Student: What surface of the target does this nanobody cover? The target is the MATH domain of rat ubiquitin carboxyl-terminal hydrolase 7: EATFQFTVERFSRLSESVLSPPCFVRNLPWKIMVMPRFYPDRPHQKSVGFFLQCNAESDSTSWSCHAQAVLKIINYRDDDKSFSRRISHLFFHKENDWGFSNFMAWSEVTDPEKGFIDDDKVTFEVFV

The starting binder is: QVQLVESGGGLVQAGDSLRLSCAASGRTFSSGNMGWFRQALGKEREFVAVIRLGTGITYYTDSVKGRFTISRDNAKNTVYLQMNSLKPEDTAVYYCARDRYSGDDPINPGDFMDYWGQGTQVTVSS

Predicted structure:
């Protein structure tokens, strides 16, 4: 029902999770959440974590929303090479986010020849 | 800060059972995931079992289905792994792990947990 984007700047230096501003859909706030993820045994292998979060700042326990979404990292050179994954999840206060810890390899997103990173910025998109 | 402490490992014979415990210090958990991973000598750490704390839904790697059961005790902030019909192939260091985020791939809920215990050795002799 809506598409929103979030551009993470200084992406190569990202060390903690980052949240987008909210996008309101069906009167609920939705955010993109992005972080680096690591294998405990393989410190040189790194992934991009990409999650959709709903209504996490509310203290209410009475809300829910079943949503299907497409999570995408934009390829600025060629949109046909953008990479996406789909989710279907019942969001509620005890499970207010859903996504992928291993959405893409970090080395692939940060490779300047692949088209995902420009001026150390990477754009994430959600269609929900 | 969350700290995870495993207990219950040991040396047993094939066919025996063991119950591992993982006590989490700090905040009471009502969301996210907790689970068990293992690492055999010379191999990479592999997923064993996970429980979604918000719903109680569980997932297991194929090689342990029907033999291992993950459960939780909300009052004690503790997660258990009941391991029945143990095989020598189950020999490994078993790690408890915790992730604050609700979602992950259910088939491979990930090697990417936020917090890890120090591990407990399980050795199954024939």
């Amino acid at each position: 029902e809506a598409t929103f984007q979030f551009t993470v700047e200084r992406f190569s230096r990202l060390s903690e999770s980052v949240l987008s501003p909210p996008c309101f859909v069906r009167n609920l706030p939705w955010k993109i959440m992005v972080m680096p993820r690591f294998y405990p045994d393989r410190p040189h292998q790194k992934s991009v974590g990409f999650f959709l979060q709903c209504n996490a700042e509310s203290d209410s326990t009475s809300w829910s929303c079943h949503a299907q979404a497409v999570l995408k990292i934009i390829n600025y050179r060629d949109d046909d090479k953008s990479f996406s994954r789909r989710i279907s999840h019942l969001f509620f206060h005890k499970e207010n986010d859903w996504g992928f810890s291993n959405f893409m390899a970090w080395s692939e997103v940060t490779d300047p020849e692949k088209g995902f990173i420009d001026d150390d910025k990477v754009t994430f998109e959600v269609f929900v | 800060q969350v700290q995870l402490v495993e207990s219950g490992g040991g040396l047993v014979q094939a066919g025996d059972s063991l119950r591992l415990s993982c006590a989490a210090s700090g905040r009471t958990f009502s969301s996210g995931n907790m689970g068990w991973f293992r690492q055999a000598l010379g191999k990479e750490r592999e997923f064993v079992a996970v429980i979604r704390l918000g719903t109680g839904i569980t997932y297991y790697t194929d090689s342990v289905k029907g033999r291992f059961t993950i459960s939780r005790d909300n009052a004690k902030n503790t997660v258990y792994l009941q391991m029945n019909s143990l095989k020598p192939e189950d020999t490994a260091v078993y790690y408890c792990a915790r992730d604050r985020y609700s979602g992950d791939d259910p088939i491979n809920p990930g090697d990417f947990m936020d917090y890890w215990g120090q591990g407990t050795q399980v050795t199954v002799s024939s």

Tutor: It covers strands bearing target R37, F51, D97 and W98, along with neighbouring loops, so it meets both charged and aromatic side chains. Numbering runs sequentially along each chain, without an antibody scheme. Every structure and outcome here is a computed prediction, untested by experiment.

Student: How would you rate G103M, in the binder's CDR3?

Tutor: Very harmful, most likely. G103 grazes target F51, D97, W98 and G99, and with methionine the binder cannot be placed reliably. These light contacts don't reveal why.

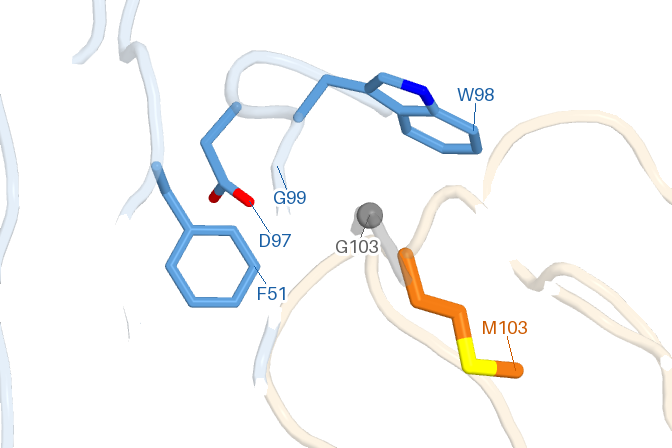
G103M beside target F51, D97, W98 and G99, with the old side chain gray, the new one orange and target residues blue. Throughout, dashed lines are the polar contacts of just the one model drawn; a bond that most other predictions lack is treated as absent in the text.

Student: Is complex formation favoured or disfavoured by S31E, in CDR1?

Tutor: Strongly disfavoured, in the prediction. S31 rests against target K94. Glutamate might seem a natural partner for lysine, yet no convincing complex emerges, perhaps because it is too long for this spot.

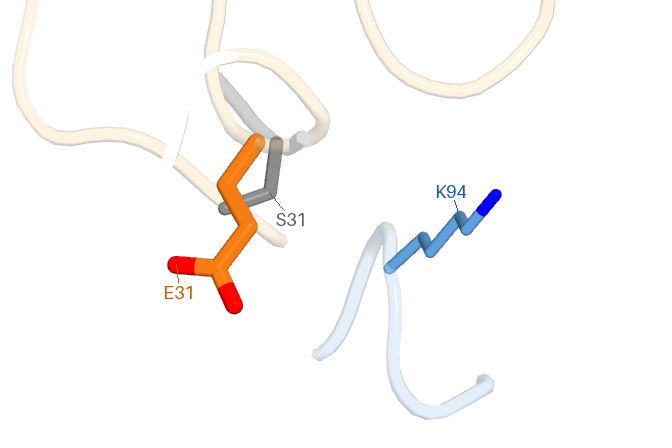
S31E near target K94, laid onto the earlier pose.

Student: After D114E, in CDR3, how well does the nanobody bind?

Tutor: Better than before, it is predicted, so this variant becomes the reference, the design we build on and compare against. D114 forms a salt bridge with target R37, whereas E114 only brushes it. Binder G103 gains a backbone hydrogen bond with target G99, suggesting that the loop settles differently.

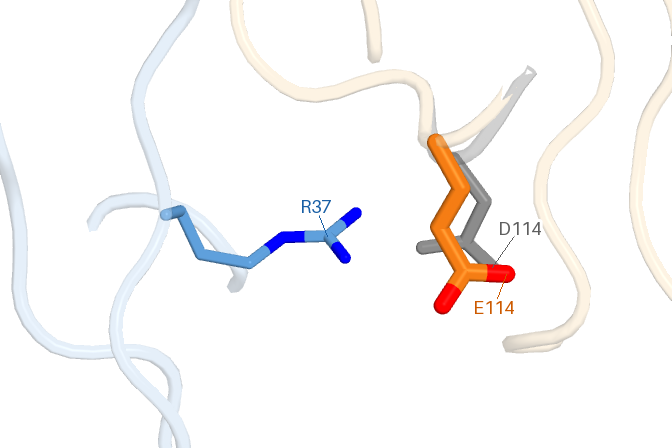
D114E beside target R37.

Student: How does Y101V, in CDR3, rate?

Tutor: Harmful, most likely. Y101 lies against target M33, M35, R37, F51 and D97, while the smaller valine reaches only F51 and D97. Binder E44 also loses its salt bridge with target R42.

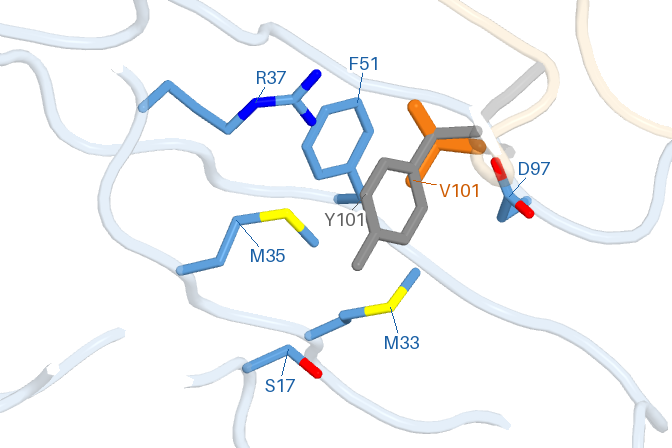
Y101V among target M33, M35, R37, F51 and D97.

Student: Do R52H in CDR2 and R100N in CDR3 together favour or disfavour the complex?

Tutor: They are predicted to disfavour it strongly, leaving no dependable pose. R52 pairs with target E95 and leans on target W98, while R100 only skims target D97. Shorter, mostly neutral histidine would plausibly lose that salt bridge, though neither mutation is isolated.

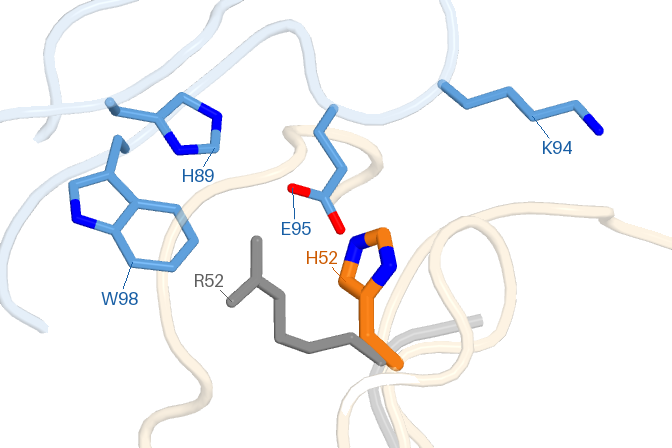
R52H near target E95 and W98, laid onto the earlier pose.

Student: How well does it bind after D104S, in CDR3?

Tutor: About as well as before, by the prediction, and the reference stays. Both residues sit lightly against target W98, G99 and S101, and binder G103 loses its backbone bond with target G99.

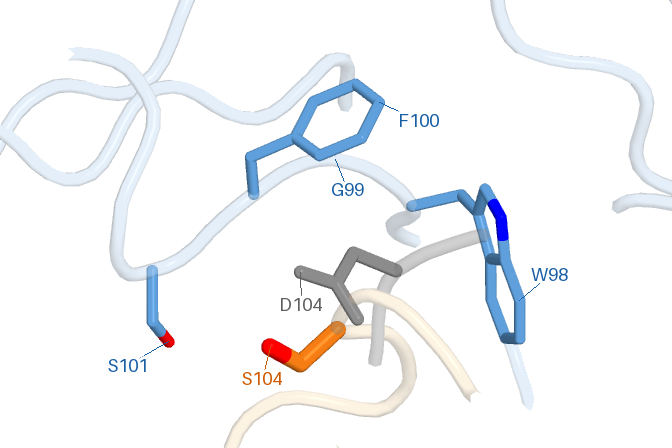
D104S beside target W98, G99, F100 and S101.

Student: How would you rate F112L with E114K, both in CDR3?

Tutor: Very harmful, most likely, with no trustworthy placement. F112 nestles against target R37, Y39, S101 and N102. Leucine removes the ring, and lysine brings positive charge near target R37, so either could be responsible.

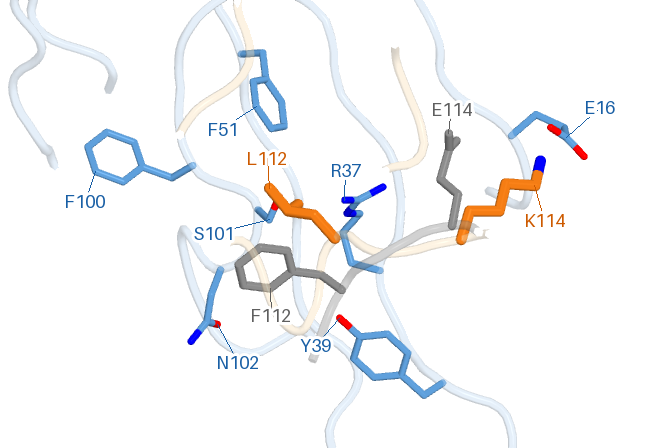
F112L and E114K near target R37, Y39, S101 and N102, laid onto the earlier pose.

Student: Is the complex favoured or disfavoured by S30D, in CDR1, with G103M?

Tutor: Favoured, in the model, and both join D114E in the reference. S30 hardly reaches target K94, but D30 forms a salt bridge with it. M103 gives up glycine's backbone bond and brushes target W98 and G99. The new charge pair may explain the contrast with G103M alone, although the background now includes D114E too.

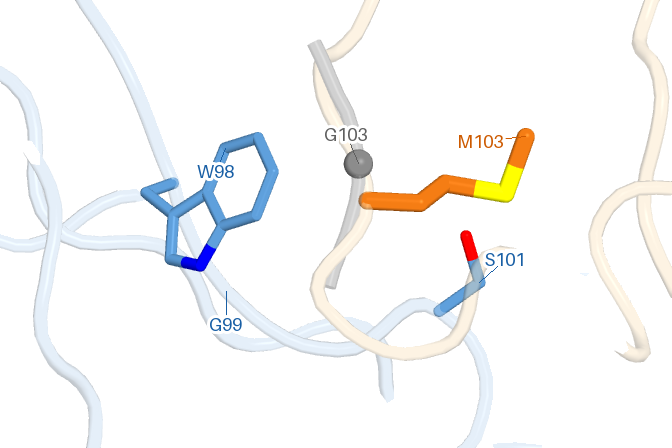
G103M beside target W98, G99 and S101.

Student: After S102P and M103H, in CDR3, how well does it bind?

Tutor: Predicted binding is much weaker. S102 hydrogen-bonds with target D97, whereas proline, lacking both a hydroxyl and a backbone NH, keeps only the contact with target W98. H103 makes glancing contacts, and binder T55 loses its hold on target E95. The lost bonds are a plausible cause.

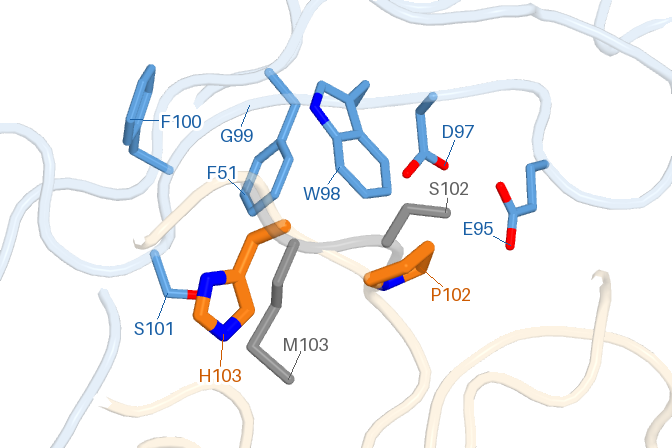
S102P and M103H near target E95, D97, W98 and G99.

Student: How does T55D, in CDR2, rate?

Tutor: Very harmful, most likely. T55 sits against target F92 and hydrogen-bonds to target E95. With aspartate no reliable complex appears, possibly because the neighbouring carboxylates repel.

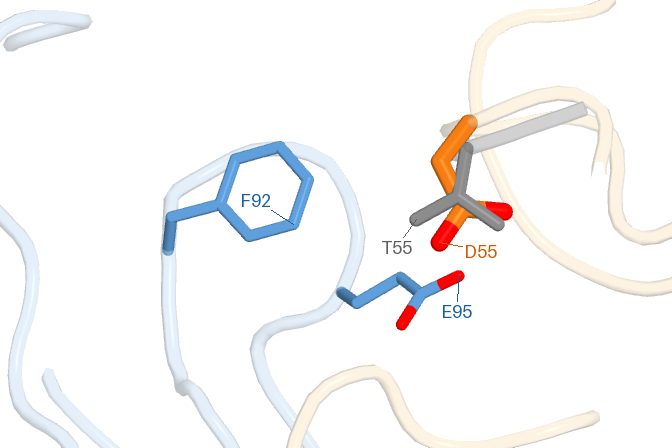
T55D near target F92 and E95, laid onto the earlier pose.

Student: Does D104S favour or disfavour the complex on the present reference?

Tutor: It is predicted to disfavour it. D104 rests on target F100. Serine keeps that contact and adds hydrogen bonds with target W98 and G99, but binder T55 and S102 lose packing against target E95 and D97, respectively. Those losses may outweigh the gains.

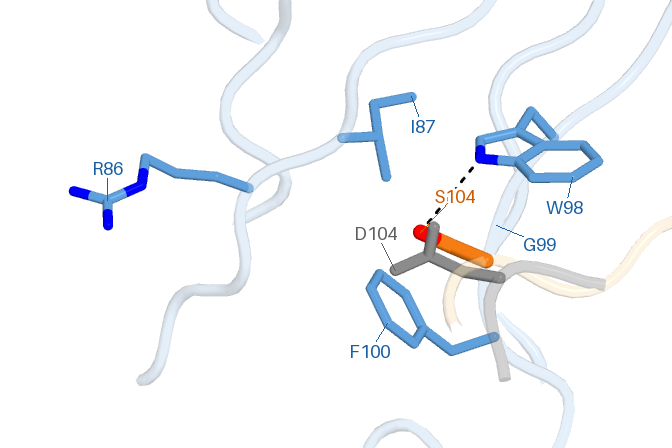
D104S beside target W98, G99 and F100.

Student: How well does it bind after S31P with Y101L?

Tutor: Far less well, by the prediction. P31 touches target K94 and E95, but binder D30 stops packing against that lysine. L101 leaves tyrosine's patch around target M35 and F51 for E95 and W98. Binder R100 also ends up near target R37, where like charges may repel.

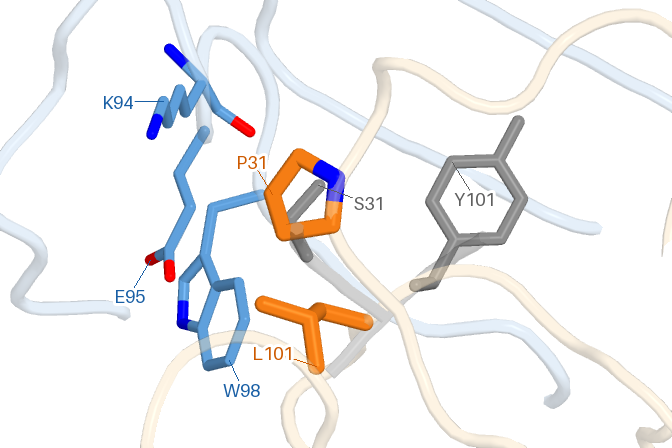
Y101L and S31P near target K94, E95 and W98, with the old binder laid onto the new pose.

Student: How would you rate S31T?

Tutor: Neutral, most likely, so the reference keeps serine. Threonine is also small and polar, and it rests against target K94 as serine does.

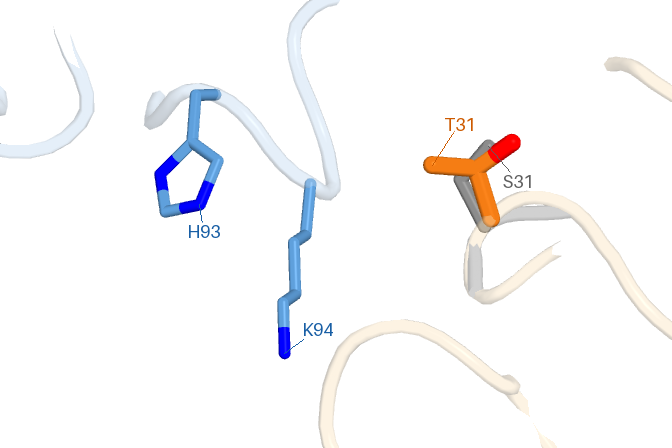
S31T beside target H93 and K94.

Student: Is complex formation favoured or disfavoured by F112Y?

Tutor: Disfavoured, in the model. F112 packs against target R37, F38, Y39 and S101. Tyrosine keeps only the S101 packing, though it adds a backbone hydrogen bond to target R37. Its extra hydroxyl may fit poorly here.

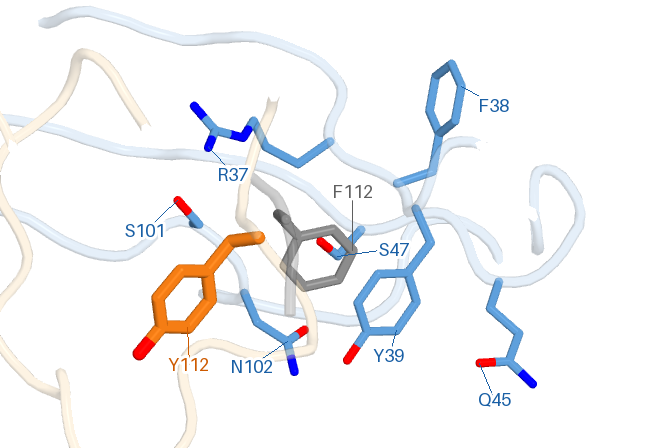
F112Y among target R37, F38, Y39 and S101.

Student: After Y101V and D104S together, how well does it bind?

Tutor: Far better than before, it is predicted, and both enter the reference. V101 sits on target F51 and D97, giving up M33, M35 and R37. S104 trades packing on target F100 for backbone hydrogen bonding with target S101. Binder D105 now covers target F100, and binder R100 bonds to target S17, while binder S31 loses its packing on target K94. Neither mutation helps alone where tried, so they may cooperate to reseat CDR3.

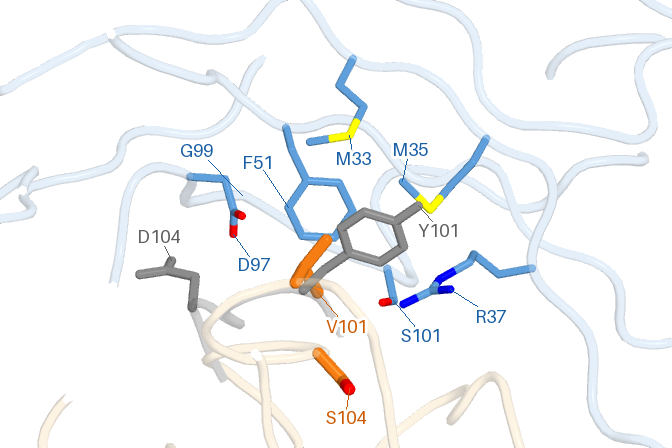
Y101V and D104S near target M35, F51, D97 and S101.

Student: How do D105Q and M113I, in CDR3, rate as a pair?

Tutor: Very harmful, most likely. D105 lies on target F100 and hydrogen-bonds to the backbone of target S101 and N102, a role well suited to a carboxylate. Q105 makes no lasting contact. I113 presses on target R37 and F38, where methionine only grazes F38, but the pose shifts and binder R100 and S102 lose hydrogen bonds. Either mutation could drive that shift.

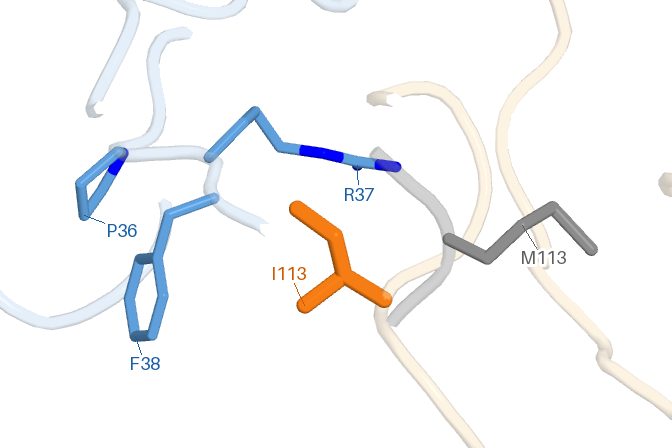
M113I beside target P36, R37 and F38.

Student: Do R100Q and F112I favour or disfavour the complex?

Tutor: They are predicted to disfavour it. Q100 loses arginine's hydrogen bond to target S17. I112 still meets target R37, F38 and Y39 but no longer packs on S47, S101 or N102, and binder D105 loses its bonds to the target backbone. The shorter reach of either side chain may contribute.

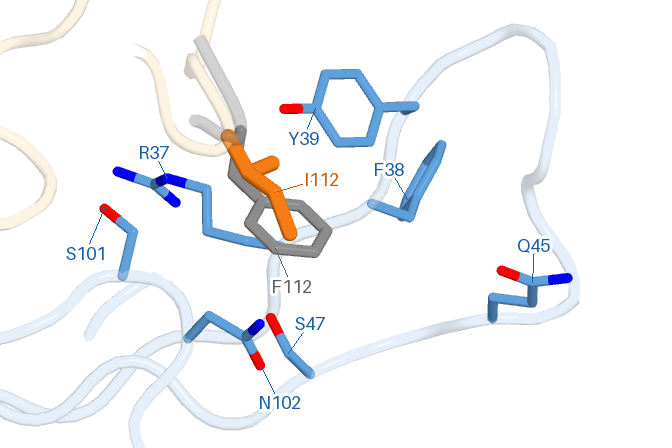
F112I among target R37, F38, Y39, S47, S101 and N102.

Student: Which design comes out best overall?

Tutor: The one carrying S30D, Y101V, G103M, D104S and D114E, which has a confidently modelled interface and is predicted to bind far better than the start: QVQLVESGGGLVQAGDSLRLSCAASGRTFDSGNMGWFRQALGKEREFVAVIRLGTGITYYTDSVKGRFTISRDNAKNTVYLQMNSLKPEDTAVYYCARDRVSMSDPINPGDFMEYWGQGTQVTVSS

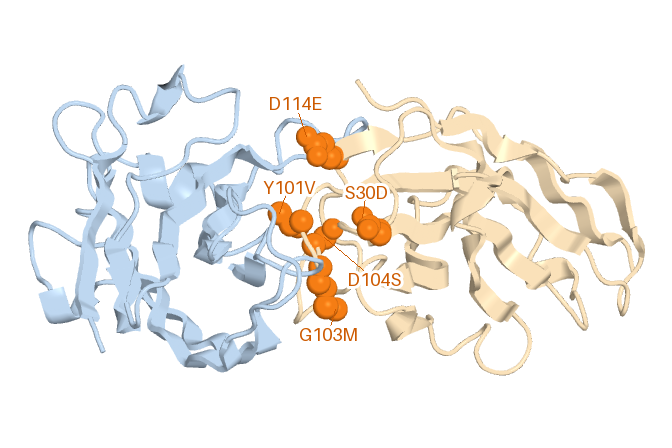
The final complex, with the target pale blue, the binder pale orange and side chains that differ from the start as orange spheres.

Student: So what does this target want from a binder?

Tutor: The predictions favour a CDR3 that follows the target from D97 to N102. Small polar residues at binder 102 and 104 and aspartate at 105 supply hydrogen bonds, while binder P106 and I107 cover target F100. Phenylalanine suits binder 112, and valine suits 101 when accompanied by S104. Around that core, the favoured design matches charges: binder D99 with target R37, binder R52 with target E95, and binder E44 with target R42. Binder T55 adds a neutral hydrogen-bonding partner for target E95.

The predictions argue against aspartate at binder 55, glutamate at 31 and tyrosine at 112. Replacing binder R52, R100, S102 or D105 also looks risky, though that evidence comes from paired mutations. Within CDR3, they favour judging mutations together, since one that hurts alone can help in combination.